A binder for the core-binding (CB) domain-containing protein from Agaricomycetes faced a problem of mixed chemistry. The largely helical site placed leucines and aromatic rings among charged and polar groups, so a partner had to cover greasy surface without leaving polar atoms stranded from water. The starting design was a helical minibinder of 66 residues. All structures and binding effects described here were computed, and none was measured.

Target sequence: MISSSVRSRQPAREPWSLERLLLGRALALDHALDSSTHASYSSALNSYLAFCQLHHFPLDPTPDTLSLYVVFQSHHIEPRSVDAYLSGICSELEAFYPAARANRRSPLVARTLKGCKR

Starting binder: SEEELEEAKEQMEQLVEEGIENGENVYEVILDLFHIFRRAAPSLSPEQLEILREKAKELIKILQEQ

Structure prediction before any mutation:
């Protein structure tokens, strides 16, 4: 019954739920990363996992845990690089911890990173 | 589907059990848990995804307590 020629030469499409669309977007964003970006993000995530294990912290990237990670890692690498590591950590964890991106931008984390860059 | 949810949960449990038994690197086991979740995700409803996410978080806690 649905015509293939209505405004488009494509077959009619079935609607997706909002939840499926949001998940699809998250997976597409993850897939859009090239292999060298994935390698960089894996290295950043590994350093965060090691930090959490060493200090017996839960993996959840709360503002408290992320800010402490910033302080610790700033003694091992350039603070500017720590900023990039946070991006990778949050990109890898946001499917599990949806607040990761917001937590990274929290005043506690932002001010801690700014302080370490000095 | 429910079958895919249960299969993913079983895969995660097996991965963690074997990782502990074999003394595998905790970080590598956690990364493999994330991969199982991502592979299963397209076939799961949002409610099922939340169940699987919580299962993975439980297993991560067990791994960190080793």
């Amino acid at each position: 019954m649905i015509s293939s020629s209505v405004r488009s030469r494509q077959p009619a499409r079935e609607p997706w739920s909002l939840e499926r669309l949001l998940l699809g977007r998250a997976l597409a964003l993850d897939h859009a990363l090239d292999s060298s970006t994935h390698a960089s993000y894996s290295s950043a995530l590994n350093s965060y996992l090691a930090f959490c294990q060493l200090h017996h912290f839960p993996l959840d990237p709360t503002p408290d845990t992320l800010s402490l990670y910033v302080v610790f890692q700033s003694h091992h690498i350039e603070p500017r690089s720590v900023d990039a590591y946070l991006s990778g950590i949050c990109s890898e964890l946001e499917a599990f911890y949806p607040a990761a991106r917001a937590n990274r931008r929290s005043p506690l984390v932002a001010r801690t990173l700014k302080g370490c860059k000095r | 589907s429910e079958e895919e949810l249960e299969e993913a949960k079983e895969q995660m449990e097996q991965l963690v059990e074997e990782g502990i038994e074999n003394g595998e690197n905790v970080y590598e086991v956690i990364l493999d848990l994330f991969h199982i979740f991502r592979r299963a995700a397209p076939s799961l409803s949002p409610e099922q995804l939340e169940i699987l996410r919580e299962k993975a978080k439980e297993l991560i806690k067990i791994l960190q307590e080793q």

## Trial 1: Y27I

For the Y27I variant, binding was predicted to be stronger than for the starting design. On the binder's second helix, tyrosine had rested against target L49 and A50 and hydrogen-bonded to target Q53. Isoleucine kept only the nonpolar contacts, while the binder shifted and brought its I30 and Q64 against target L59. A compact aliphatic group apparently suited this patch, and the variant became the working design.

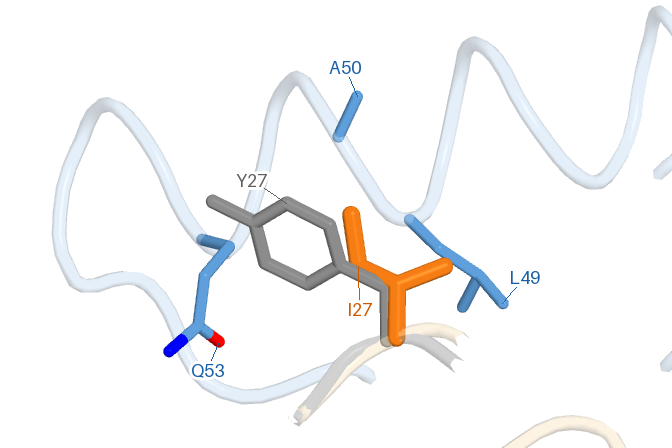
Y27I beside target L49, A50 and Q53, with the old side chain gray, the new one orange and target residues blue. Dashes in these pictures mark polar contacts in a single prediction; the description keeps to bonds found in a majority of the models.

## Trial 2: I27A+E28A

The I27A+E28A mutant looked like a step backward in the predictions. Alanine 27 touched target N46 instead of L49 and A50, and binder L31 and F34 also lost target L49. Position 28 made no steady contact in either form, so uncovering that leucine was the likelier cause. The pair was discarded.

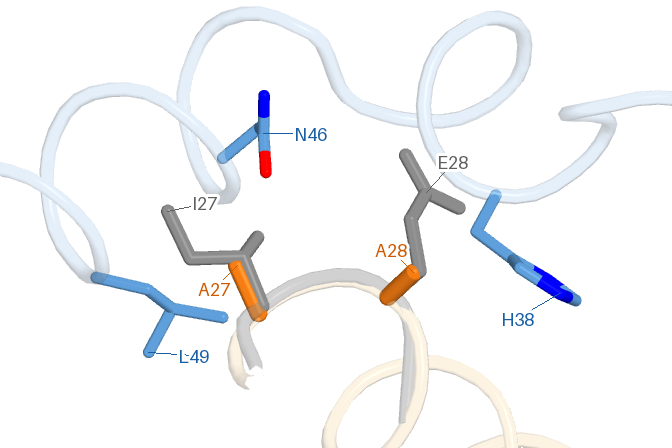
I27A+E28A with target H38, N46 and L49.

## Trial 3: E28D+D32G

With E28D+D32G, the binder's modelled binding was comparable to the working design's. Neither position on the second helix steadily touched the target before or after, which may explain the tolerance despite a shift in pose. Neither mutation was kept.

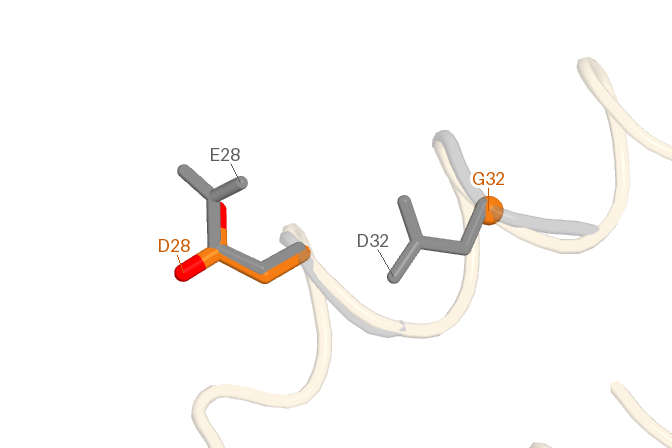
E28D+D32G, with no target residue close enough to be drawn.

## Trial 4: E28A+Q64F

E28A+Q64F probably left the binder holding the target less tightly, according to the model. Q64, at the end of the binder's third helix, had hydrogen-bonded to the backbone of target F57 and touched target L59. Phenylalanine, unable to form that bond, lay against target C52 and Q53 in a shifted pose. With position 28 still out of contact, the lost polar anchor was a plausible cause. The working design stood.

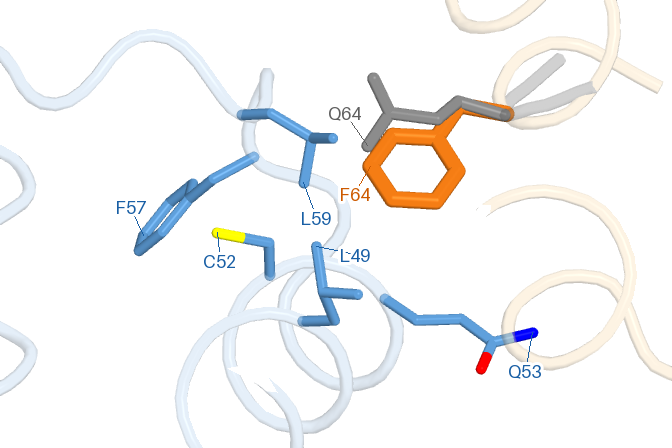
Q64F among target L49, C52, Q53, F57 and L59.

## Trial 5: F37L+Q64I

Once F37L+Q64I was engineered into the binder, the target was predicted to find it a far looser partner. Binder F37 had lain against target A95 and F96, and Q64 had bonded to the target's backbone. The mutations removed an aromatic ring and an amide together, but no reliable complex emerged to show which mattered more. Both were dropped.

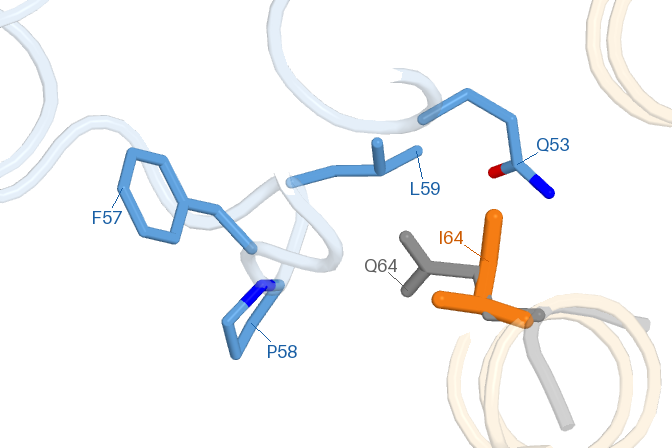
Q64I, laid onto the earlier design's pose, near target Q53, F57, P58 and L59.

## Trial 6: F34Y

The binder bearing F34Y underperformed the working design in the calculations and was set aside. Phenylalanine, midway along the second helix, had nestled among target L45, L49, L93 and F96. In a shifted pose, tyrosine kept F96 but exchanged the leucines for target E92 and A95. Its hydroxyl, costly to bury without a partner, probably disfavored the oily pocket.

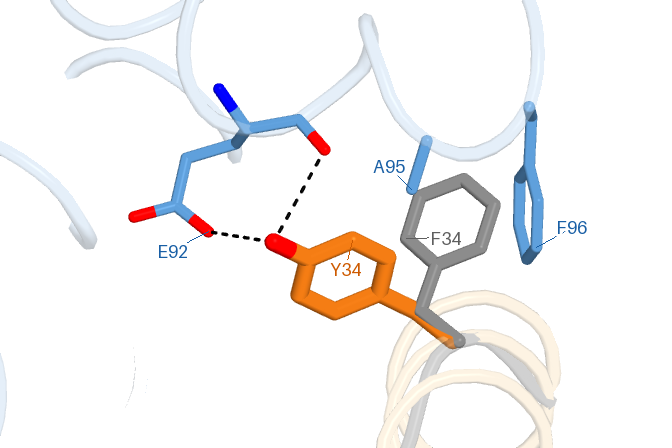
F34Y beside target E92, A95 and F96.

## Trial 7: E7Y+R39L

For the E7Y+R39L variant, binding was expected to be on par with the working design's. The binder shifted, and position 7 on its first helix, previously out of contact, met target W16, R20, L23 and G24. Position 39 traded a salt bridge with target D30 for contact with target A26 and L27. The new surface may only have offset the lost ion pair, and the mutations were not retained.

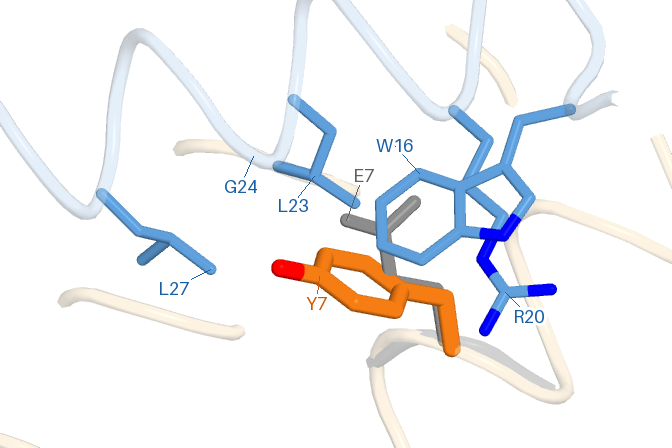
E7Y with target W16, R20, L23, G24 and L27.

## Trial 8: R53V+K57R

In the predictions, the R53V+K57R mutant looked like a large improvement, and it became the working design. On the binder's third helix, R53 had touched target F96 and hydrogen-bonded to the backbone of target A95; valine instead lay against target L23 and F96. Binder K57 had touched only target Y97, whereas arginine also reached target F96 and formed a salt bridge with target E19.

The pose shifted too, bringing binder F37 to target L27, R38 to target D30 and P46 to target W16. A small nonpolar group on the hydrophobic surface, with a positive charge beside the acid, plausibly fitted better, though neither mutation was tested alone.

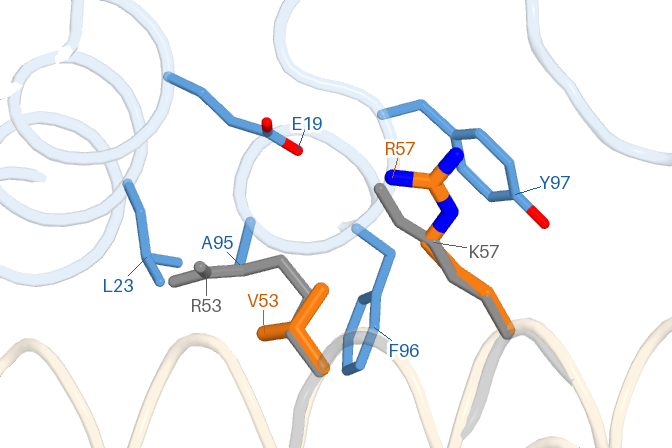
R53V+K57R among target E19, L23, A95, F96 and Y97.

## Trial 9: R38Y

With R38Y, the binder was a weaker predicted hit than the working design and was rejected. From the second helix, arginine had formed salt bridges with target D30 and E92. Tyrosine touched target L27, D30 and F96 and hydrogen-bonded to the backbone of E92, but a neutral ring apparently could not replace a positive charge between acids.

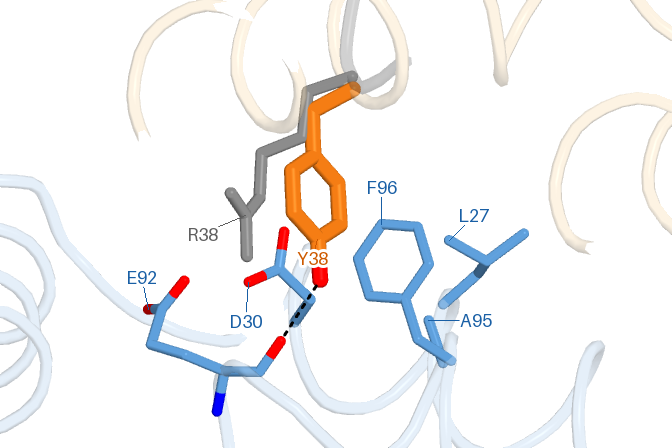
R38Y with target L27, D30, E92, A95 and F96.

## Trial 10: L49S+E50Y

L49S+E50Y probably loosened binding, the model suggested, and was not adopted. On the binder's third helix, L49 had leaned against target L27, while serine only grazed target L23 and L27. Binder E50 had paired with the charge of target R20; tyrosine instead touched target L23 and hydrogen-bonded to target E19. The thinner nonpolar contact, the lost salt bridge or both could have been responsible.

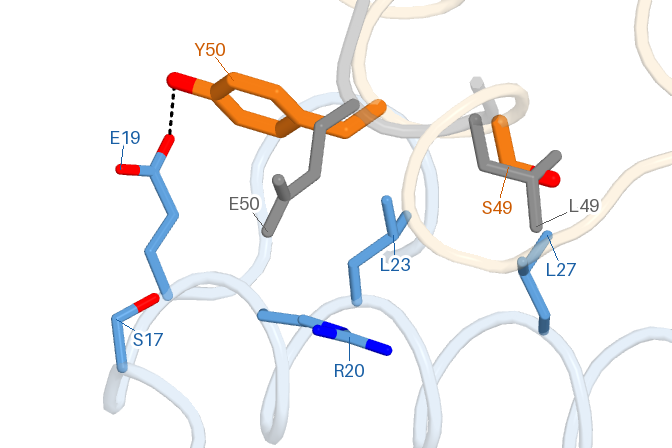
L49S+E50Y near target S17, E19, R20, L23 and L27.

## Trial 11: I30V+R57K

With I30V+R57K built in, the target was expected to find the binder an essentially unchanged partner. Valine 30 kept isoleucine's contact with target L59 and added target L49. Lysine 57 lost the salt bridge to target E19 but still lay along target F96 and Y97. That bridge was therefore perhaps dispensable, unless the valine compensated. The working design was left as it was.

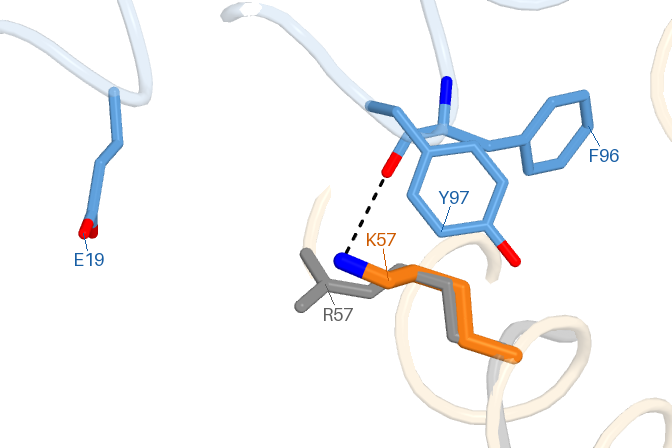
R57K beside target E19, F96 and Y97.

## Trial 12: D32E+F34M

The binder bearing D32E+F34M outperformed the working design in predicted binding and replaced it. Position 32 stayed out of steady contact. Methionine 34 kept phenylalanine's contacts with target L93 and F96 but lost target L45, and binder V53 lost target L23. The contacts did not explain the gain. A flexible nonpolar chain may have settled more easily into the pocket, but a contribution from D32E could not be excluded.

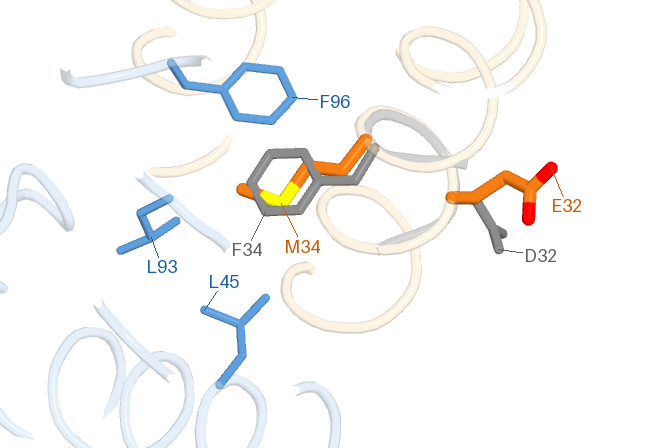
D32E+F34M with target L45, L93 and F96.

## Trial 13: I27A+M34A

For the I27A+M34A variant, far weaker binding was predicted than for the working design. Position 27 left target L49, A50 and Q53 for target L45 and N46, while position 34 lost target L93 and kept only F96. The binder shifted, and its I30, L31 and F37 each lost a target leucine. Methyl groups were probably too small to fill these spaces, and the pair was discarded.

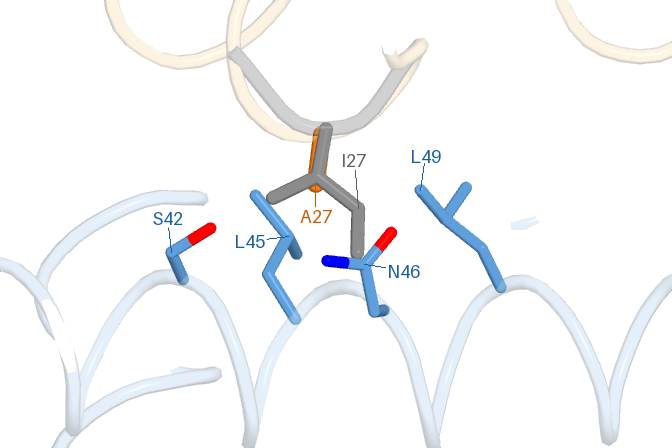
I27A near target S42, L45, N46 and L49.

## Trial 14: A56E+Q64M

The A56E+Q64M mutant looked like a setback in the model and was not kept. Binder position 56 touched target F96 as either residue, though glutamate put a charge beside the ring. Binder Q64 had hydrogen-bonded to target Q53 and the backbone of target F57 and L59, whereas methionine merely touched target C52. Either change could have hurt, but the result again suggested a role for the amide.

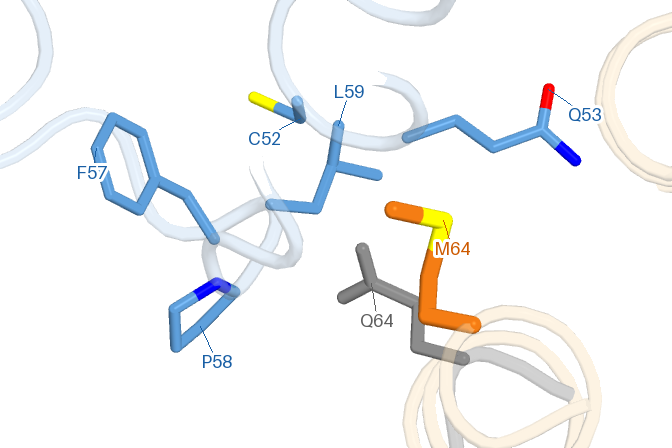
Q64M among target C52, Q53, F57, P58 and L59.

## Trial 15: V53L

With V53L, the binder's computed binding fell below the working design's, so valine stayed. Leucine kept the contact with target F96 and added target L23, but binder R57 lost its packing against target F96 and Y97, and binder F37 lost target L27. The longer side chain seemed to disturb its neighbors' fit.

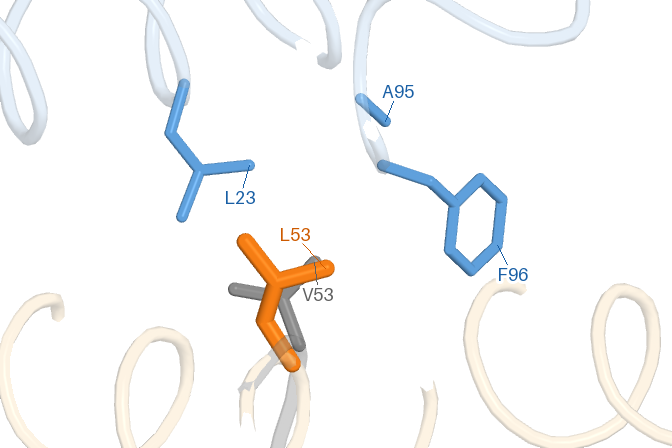
V53L with target L23, A95 and F96.

## Trial 16: F37L+R57V

F37L+R57V probably left the binder gripping far less tightly, by prediction, and was rejected. Binder F37 had spanned target L27 and F96, while R57 had engaged target E19, F96 and Y97. Shortening both plausibly stripped cover from F96, but the variant could not be placed reliably. F37L had also featured in the large loss of trial 5, which cast suspicion on it without isolating it.

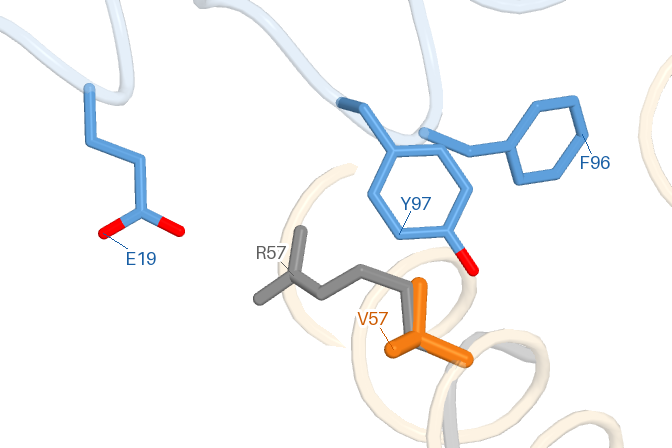
R57V, laid onto the earlier design's pose, near target E19, F96 and Y97.

## The final design

The best design came from trial 12 and carried Y27I+D32E+F34M+R53V+K57R. It was predicted to bind far better than the start, with a confidently modelled interface.

Final binder: SEEELEEAKEQMEQLVEEGIENGENVIEVILELMHIFRRAAPSLSPEQLEILVEKARELIKILQEQ

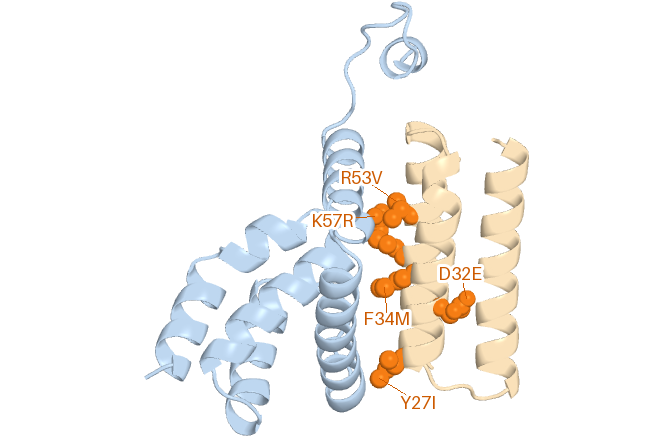
The final complex, with the target pale blue, the binder pale orange and side chains differing from the start as orange spheres.

## What the target wanted

The predictions favored a nonpolar core on the binder's second and third helices. At target L49 and A50, binder position 27 did best as isoleucine. Around target F96, the favored binder residues were methionine at 34, phenylalanine at 37, valine at 53 and a long basic side chain at 57, with alanine retained at 56. Binder I30, L31, L49 and I60 covered the surrounding target leucines.

At the rim, the predictions favored complementary polar groups: binder R38 between target D30 and E92, E50 beside target R20, and Q64 against the backbone of the target's F57–L59 loop. They argued against tyrosine at binder 34 or 38 and leucine at 53. On the less direct evidence of paired mutations, they also disfavored shrinking 27, 34 or 49, replacing the ring at 37, and making 64 nonpolar. Additional contacts did not reliably help when a side chain's size or charge was mismatched to its surroundings.